Engineer: The target is a GntR-family transcriptional regulator from Arcanobacterium, possibly just one domain of it.

Target sequence: MSVELTIDPTLSIPAHEQLTNQITGAILSGKLSPGSQLPTVRALARDLGIAPGTVMRTYTSLSDAGYITTARSKGTVVNGRKSNDDELAHHLTRLTQRYLVELHAFGFTENDAIAELARLSGTEA

The starting design, an 88-residue minibinder: SREAEQRELREALKDLVAIAEYYNNDYDELMAERGSMSEEEFREQFQELKEMREDVKIEYRQVLRLAEAYGADEETKRILEKLRPLAE

Backbone model:
Amino acid sequence: MSVELTIDPTLSIPAHEQLTNQITGAILSGKLSPGSQLPTVRALARDLGIAPGTVMRTYTSLSDAGYITTARSKGTVVNGRKSNDDELAHHLTRLTQRYLVELHAFGFTENDAIAELARLSGTEA
Amino acid sequence: SREAEQRELREALKDLVAIAEYYNNDYDELMAERGSMSEEEFREQFQELKEMREDVKIEYRQVLRLAEAYGADEETKRILEKLRPLAE
Repeated sequence: MSVELTIDPTLSIPAHEQLTNQITGAILSGKLSPGSQLPTVRALARDLGIAPGTVMRTYTSLSDAGYITTARSKGTVVNGRKSNDDELAHHLTRLTQRYLVELHAFGFTENDAIAELARLSGTEA
Repeated sequence: SREAEQRELREALKDLVAIAEYYNNDYDELMAERGSMSEEEFREQFQELKEMREDVKIEYRQVLRLAEAYGADEETKRILEKLRPLAE
């Protein structure tokens, strides 16, 4: 698989959610095309150093959402889809709303968020 | 913190439930497909299933350790009792 997957244990986001987001993003962006084969649960768990159950939760979530299909004789395969643009935009909106809710809970403003994002993205040296 | 400890236990429990459910379903599917595969194919796939059961045991023991260390609610205890046969 040519897509680089990583787990950052220092993030507050659970490992299964990190993995779900990365694979979903790779599918919706076209980095993982329809018909692509994902690693077995055990192989991916070994490569990432995480529990097989974490990978299984990820694959189940992706399957429930319609992104992949798993069969014993065929393994885990990315499904064909007509269009990914609306779904990708929806994920961006959802993630951004979640981020802002948490920031506002700590008293940060939207301007604070914009400044921090610019800093983290490397837009400013 | 107690928040972080309970989160760790909850995540480990969800992992355990996921792999245990997958194991049970995969076992049933393999047995249903047995008549349509060669003995060599069956033995190969059954070996993979046995390895997955070992993973279930490892994750079960991890949840058990965390439950003893951090305290488990009644739902967690019920799930552990239900899944105990897989860990034997």

Where does it sit?

Analyst: Two binder helices face target residues H16, R42, P52, G53, T54, M56 and R57, all in helices, and P14, A51 and R72, in loops. Every structure and outcome here comes from a computational prediction and may not reflect real binding.

Engineer: The first trial pairs K14Q with F46L. Binder K14, in helix 1, rests against the like-charged target R57, while F46, in helix 2, makes no lasting contact. Should I worry about binding?

Analyst: No, predicted binding is about the same, so the starting design remains the parent sequence. Q14 hydrogen-bonds to R57 and L46 stays clear of the target. Removing the like charge brings no evident gain in this pair.

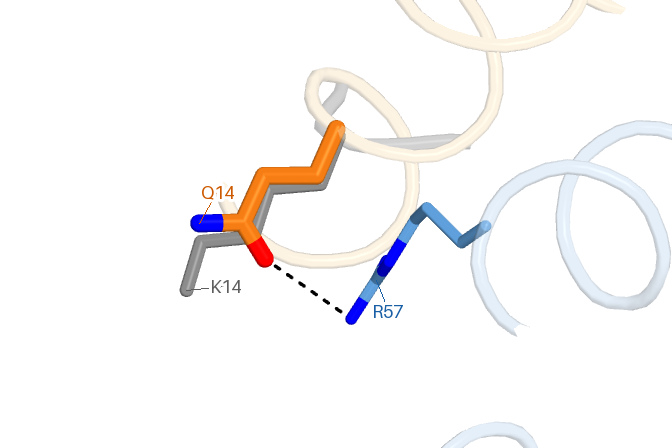
K14Q beside target R57, with the old side chain gray, the new one orange and target residues blue. The close-ups each come from a single predicted structure, whose polar contacts are dashed; the text goes by what most predictions agree on, which may be fewer bonds.

Engineer: Binder D15, in helix 1, lies against target G53 and T54, hydrogen-bonds to T54 and forms a salt bridge with R57. Is D15N enhancing, neutral or detrimental?

Analyst: Detrimental, in the model. N15 hydrogen-bonds to T54 and R57 but loses the salt bridge and the packing against T54. The amide may suit this spot poorly, though charge need not be the reason.

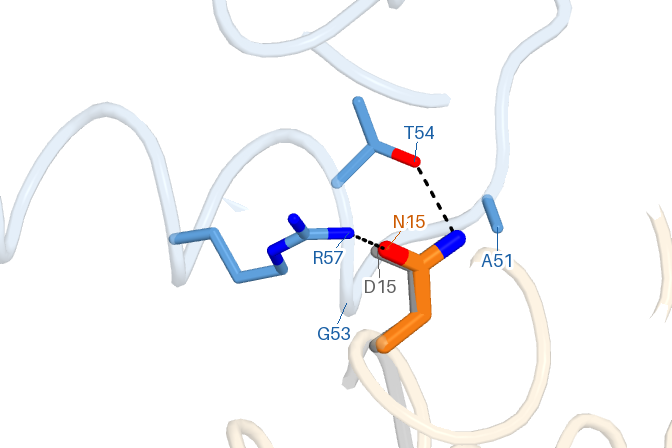
D15N with target A51, G53, T54 and R57.

Engineer: Good or bad for binding: D15S, replacing that same aspartate?

Analyst: Neither, by prediction, and it is not kept. S15 hydrogen-bonds to the backbone of target T54, and both it and binder I19 touch G53. The salt bridge appears dispensable, perhaps because a small side chain allows a closer fit.

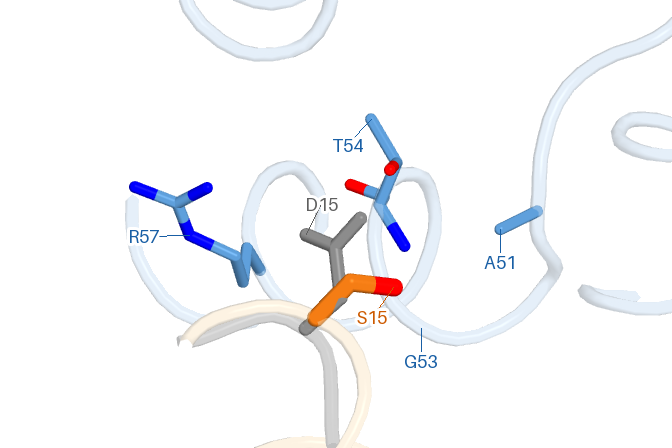
D15S with target A51, G53, T54 and R57.

Engineer: Binder D55, in helix 2, pairs with target R42 and leans on P52. What would you anticipate from D55K?

Analyst: Essentially no change in predicted binding, so the parent sequence stands. However, the binder adopts a different pose, with K55 against target M56. That does not show that lysine is tolerated beside R42.

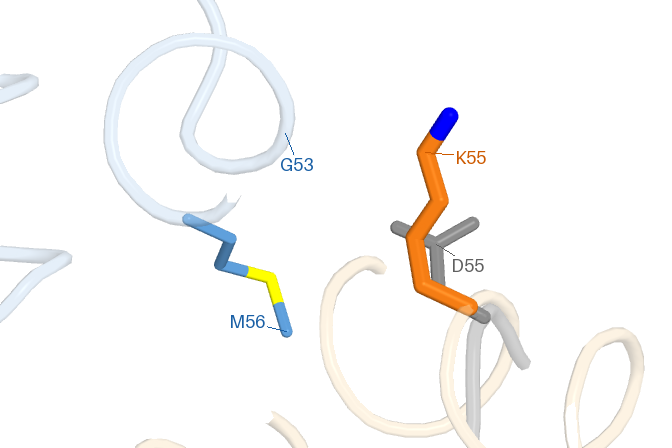
D55K near target G53 and M56, with the old binder laid onto the new pose.

Engineer: What's the verdict on L30I with E59Y? Binder L30, in helix 1, touches target R72, and E59, in helix 2, hydrogen-bonds to the backbone of G53.

Analyst: Very unfavourable, with far weaker predicted binding. The model cannot place this variant reliably, so there are no contacts to interpret. A bulky ring near G53 could be the trouble, but either mutation may contribute.

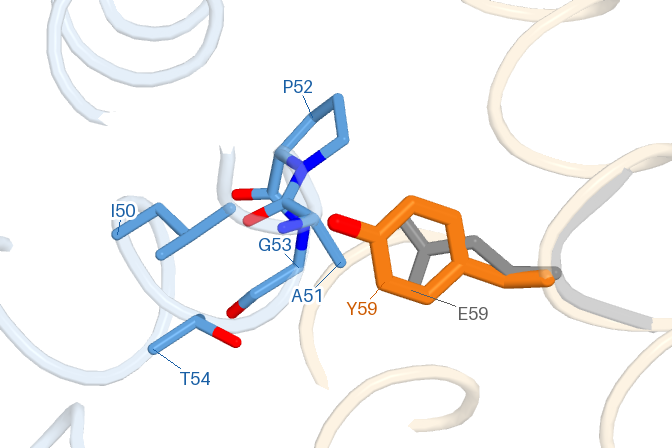
E59Y near target A51, P52 and G53, with the variant laid onto the earlier design's pose.

Engineer: D55E lengthens the binder's acid beside target R42 and P52. Is that cause for concern?

Analyst: Yes, binding is predicted to worsen. E55 still touches P52 but loses the salt bridge. Binder M52 now meets R42, while binder E51 loses its backbone hydrogen bond to it. The extra methylene probably misplaces the charge.

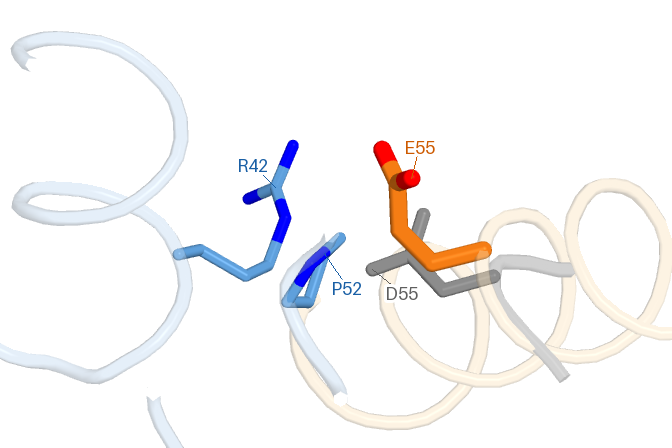
D55E with target R42 and P52.

Engineer: Binder E51, in helix 2, has that backbone hydrogen bond and a salt bridge to target R42. How would you classify E51D?

Analyst: Neutral for predicted affinity, and not carried forward. The shorter D51 simply rests against R42, which suggests those polar contacts add little.

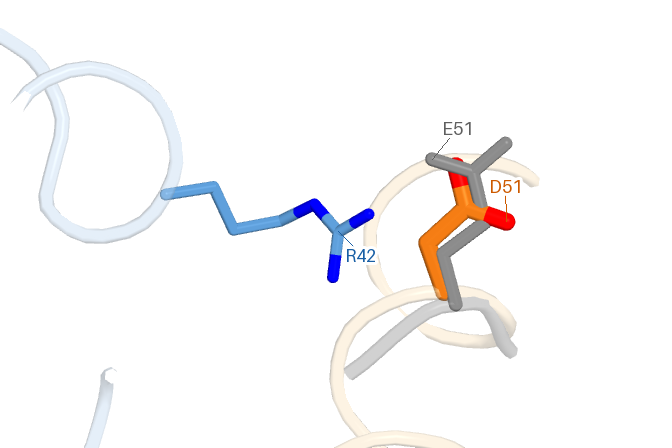
E51D beside target R42.

Engineer: Binder I19, in helix 1, sits against target P52. Is I19L good or bad?

Analyst: Good, the model predicts, and it joins the parent sequence. L19 contacts target G53 and M56 instead, while binder A18 loses touch with M56. Leucine branches farther from the backbone, which may suit this shallow nonpolar patch.

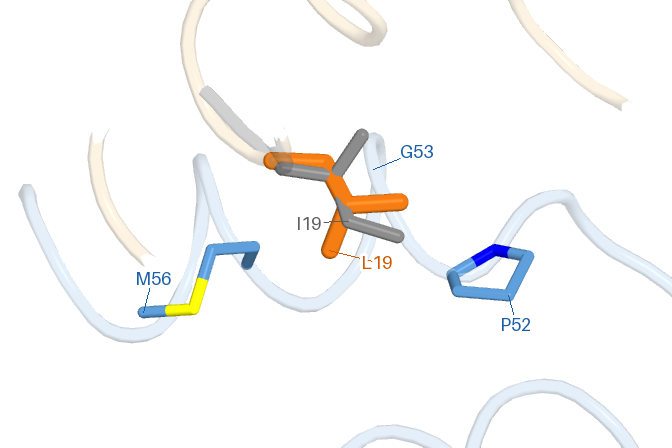
I19L with target P52, G53 and M56.

Engineer: What would you expect from E59Q, at the binder glutamate that hydrogen-bonds to target G53?

Analyst: A decline in predicted binding. Q59 keeps that backbone bond and touches target A51, but binder L19 comes away from G53. A carboxylate may be the better partner for this exposed backbone.

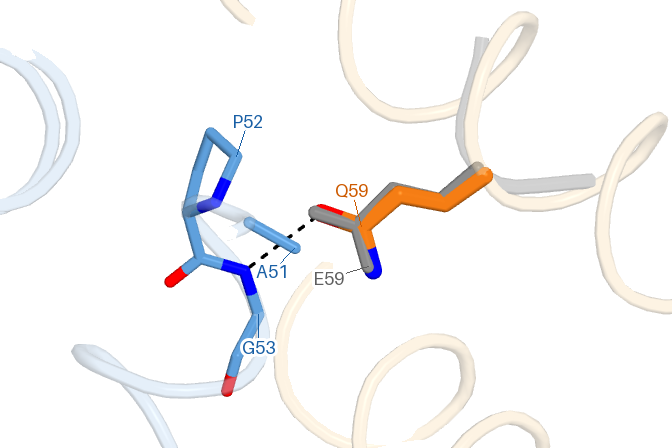
E59Q with target A51, P52 and G53.

Engineer: Binder E11, in helix 1, touches target P14 and forms a salt bridge with R57. What's the verdict on E11F?

Analyst: Unfavourable, with weaker binding expected. F11 still meets P14, and binder A18 regains target M56, but the salt bridge is gone. Nonpolar contact apparently cannot replace the charge pairing here.

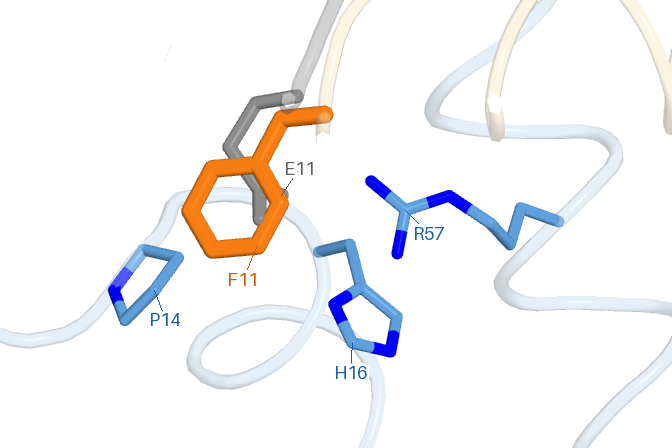
E11F with target P14, H16 and R57.

Engineer: Binder Y22, in helix 1, lies against target M56. Might Y22H wreck binding?

Analyst: No, it should enhance it in the model, and the parent sequence takes it on. H22 keeps the M56 contact, while binder D26 loses its salt bridge to target R72. A smaller ring may fit better, but the contacts don't explain the gain.

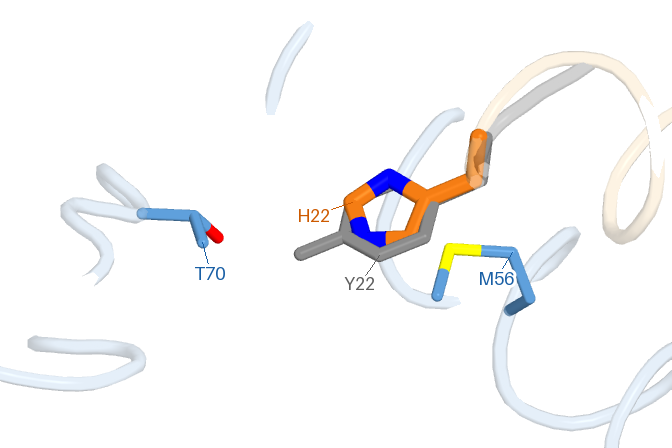
Y22H with target M56 and T70.

Engineer: In helix 1, binder L30 now only grazes target R72, and E33 forms a salt bridge with it. Is L30N with E33R enhancing, neutral or detrimental?

Analyst: Detrimental, by prediction. N30 remains marginal, while R33 puts a positive charge against R72. Repulsion is the likely cause, although the two mutations are not separated.

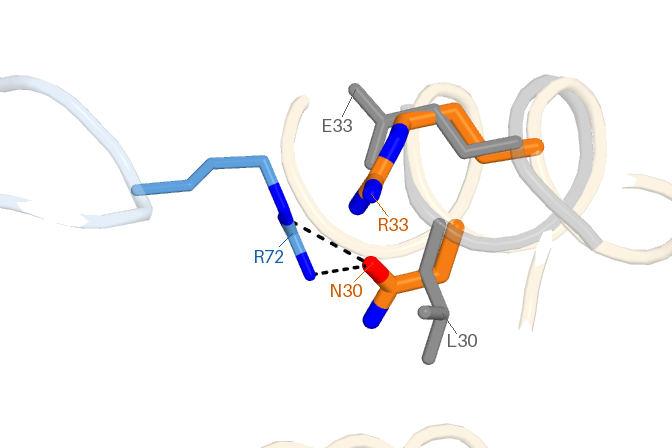
E33R and L30N beside target R72.

Engineer: Good or bad: K14L with Q45E? Binder K14 lies against target R57, and Q45, in helix 2, only brushes R72 in the parent sequence.

Analyst: Good for predicted binding, and both are carried forward. L14 packs against R57 without a like charge, and E45 forms a salt bridge with R72. Either could help, though the K14Q trial suggests that removing the lysine's charge is not enough.

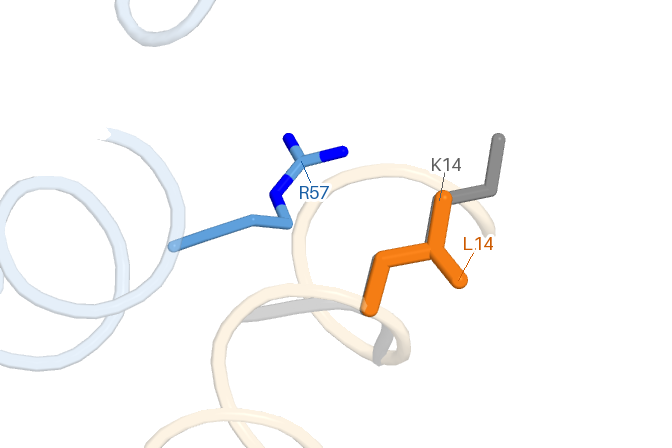
K14L beside target R57.

Engineer: What would you anticipate from D55E with E59I? Binder D55 engages target R42 and P52, while E59 touches A51 and bonds to the G53 backbone.

Analyst: A steep predicted decline, with no trustworthy placement of the binder. D55E was already unfavourable alone, and isoleucine has no side-chain group for hydrogen bonding, so both plausibly contribute.

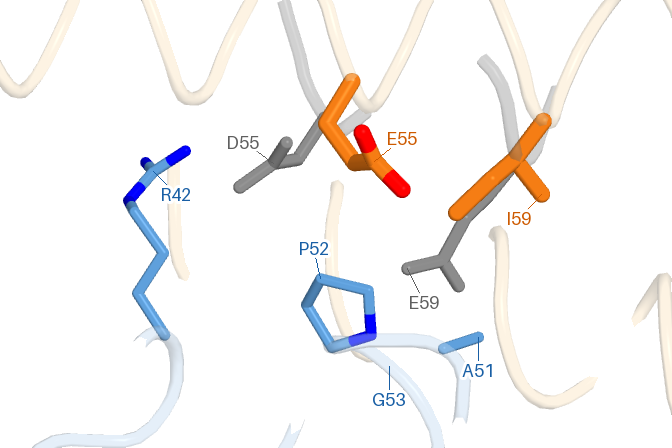
D55E and E59I with target R42, A51, P52 and G53.

Engineer: And the verdict on D55Y, replacing the binder's aspartate by target R42 and P52?

Analyst: Strongly unfavourable, with much weaker modelled binding. Y55 touches both but forms no salt bridge, and binder L19 loses target G53. This pose seems to need a short acid here; lysine only held level in another pose.

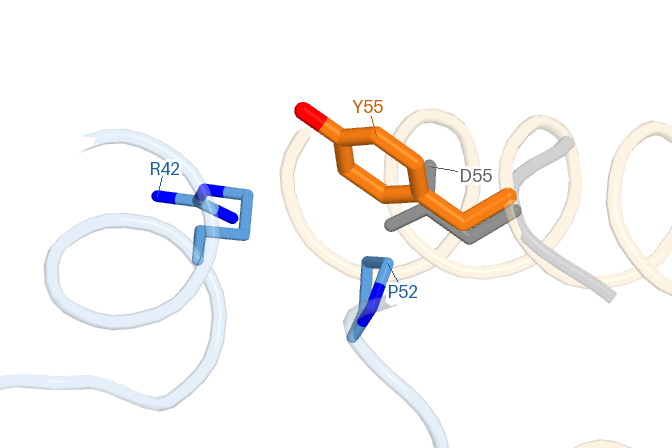
D55Y with target R42 and P52.

Engineer: Binder H22 rests on target M56, and E45 pairs with R72. Should H22R with E45R worry me?

Analyst: Yes, binding is expected to weaken. R22 still touches M56, but R45 sets a like charge against R72, and binder D26, L30 and E33 all lose their contacts with that arginine. Repulsion is a plausible cause, though H22R may share the blame.

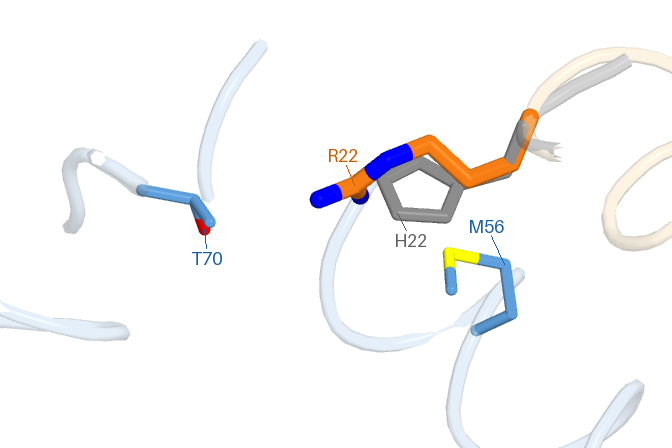
H22R with target M56 and T70.

Engineer: Binder A18, in helix 1, sits against target M56 and R57. How would you classify A18M?

Analyst: Detrimental to predicted affinity. M18 keeps those contacts and reaches target T60, yet binder L19 loses G53. The larger side chain may prop the helices apart.

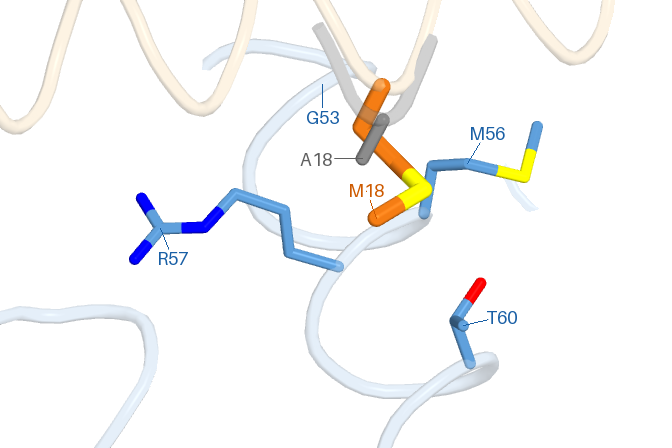
A18M with target G53, M56, R57 and T60.

Engineer: Is E51Q good or bad, given binder E51's salt bridge to target R42?

Analyst: Neither, in the model, so the parent sequence stays. Q51 lies against R42 and hydrogen-bonds to it. As with E51D, the salt bridge looks optional.

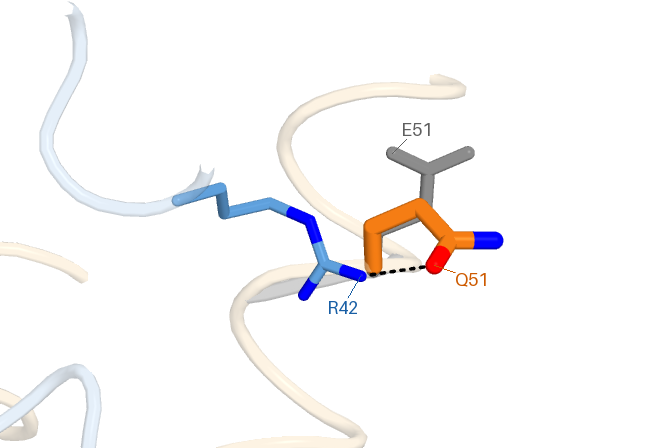
E51Q beside target R42.

Engineer: Binder L19 covers target G53 and M56, and E45 pairs with R72. What would you expect from L19M with E45D?

Analyst: A large decline in predicted binding. D45 keeps the salt bridge, M19 adds target P52, and binder D15 gains a bond to the T54 backbone. But binder D55 leaves P52 and E59 loses its bond to G53. Helix 2 may be displaced, through either mutation or both.

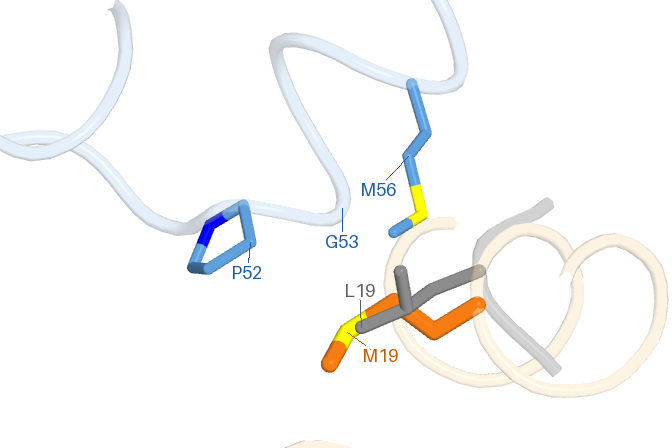
L19M with target P52, G53 and M56.

Engineer: Which design is best overall?

Analyst: The one carrying K14L, I19L, Y22H and Q45E. Its predicted binding is far better than the starting design's, and its interface is modelled with confidence.

Its sequence: SREAEQRELREALLDLVALAEHYNNDYDELMAERGSMSEEEFREEFQELKEMREDVKIEYRQVLRLAEAYGADEETKRILEKLRPLAE

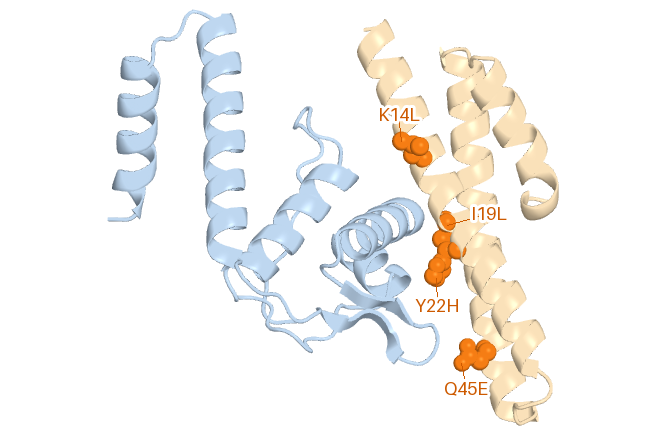
The whole final complex, with the target pale blue, the binder pale orange and the side chains that differ from the start as orange spheres.

Engineer: So what does this target want from a binder?

Analyst: The predictions favor a close fit over target G53 and M56, surrounded by acids that meet its arginines. At the centre, that means a small residue at binder position 18, leucine at 19 and histidine at 22. Around target R57, they favor glutamate at binder 11 and aspartate or serine at 15, but not asparagine. Leucine at 14 appears useful, though its gain came together with E45.

On helix 2, they favor binder D55 against target R42 and E59 at the G53 backbone, while position 51 is forgiving. Target R72 sits among binder E29, E33 and E45, with D26 and L30 alongside. Avoid positive charges facing R72, bulk at binder 18 or 55, and losing the acid at 11 or 59. Even with the right charge, side-chain length appears to matter.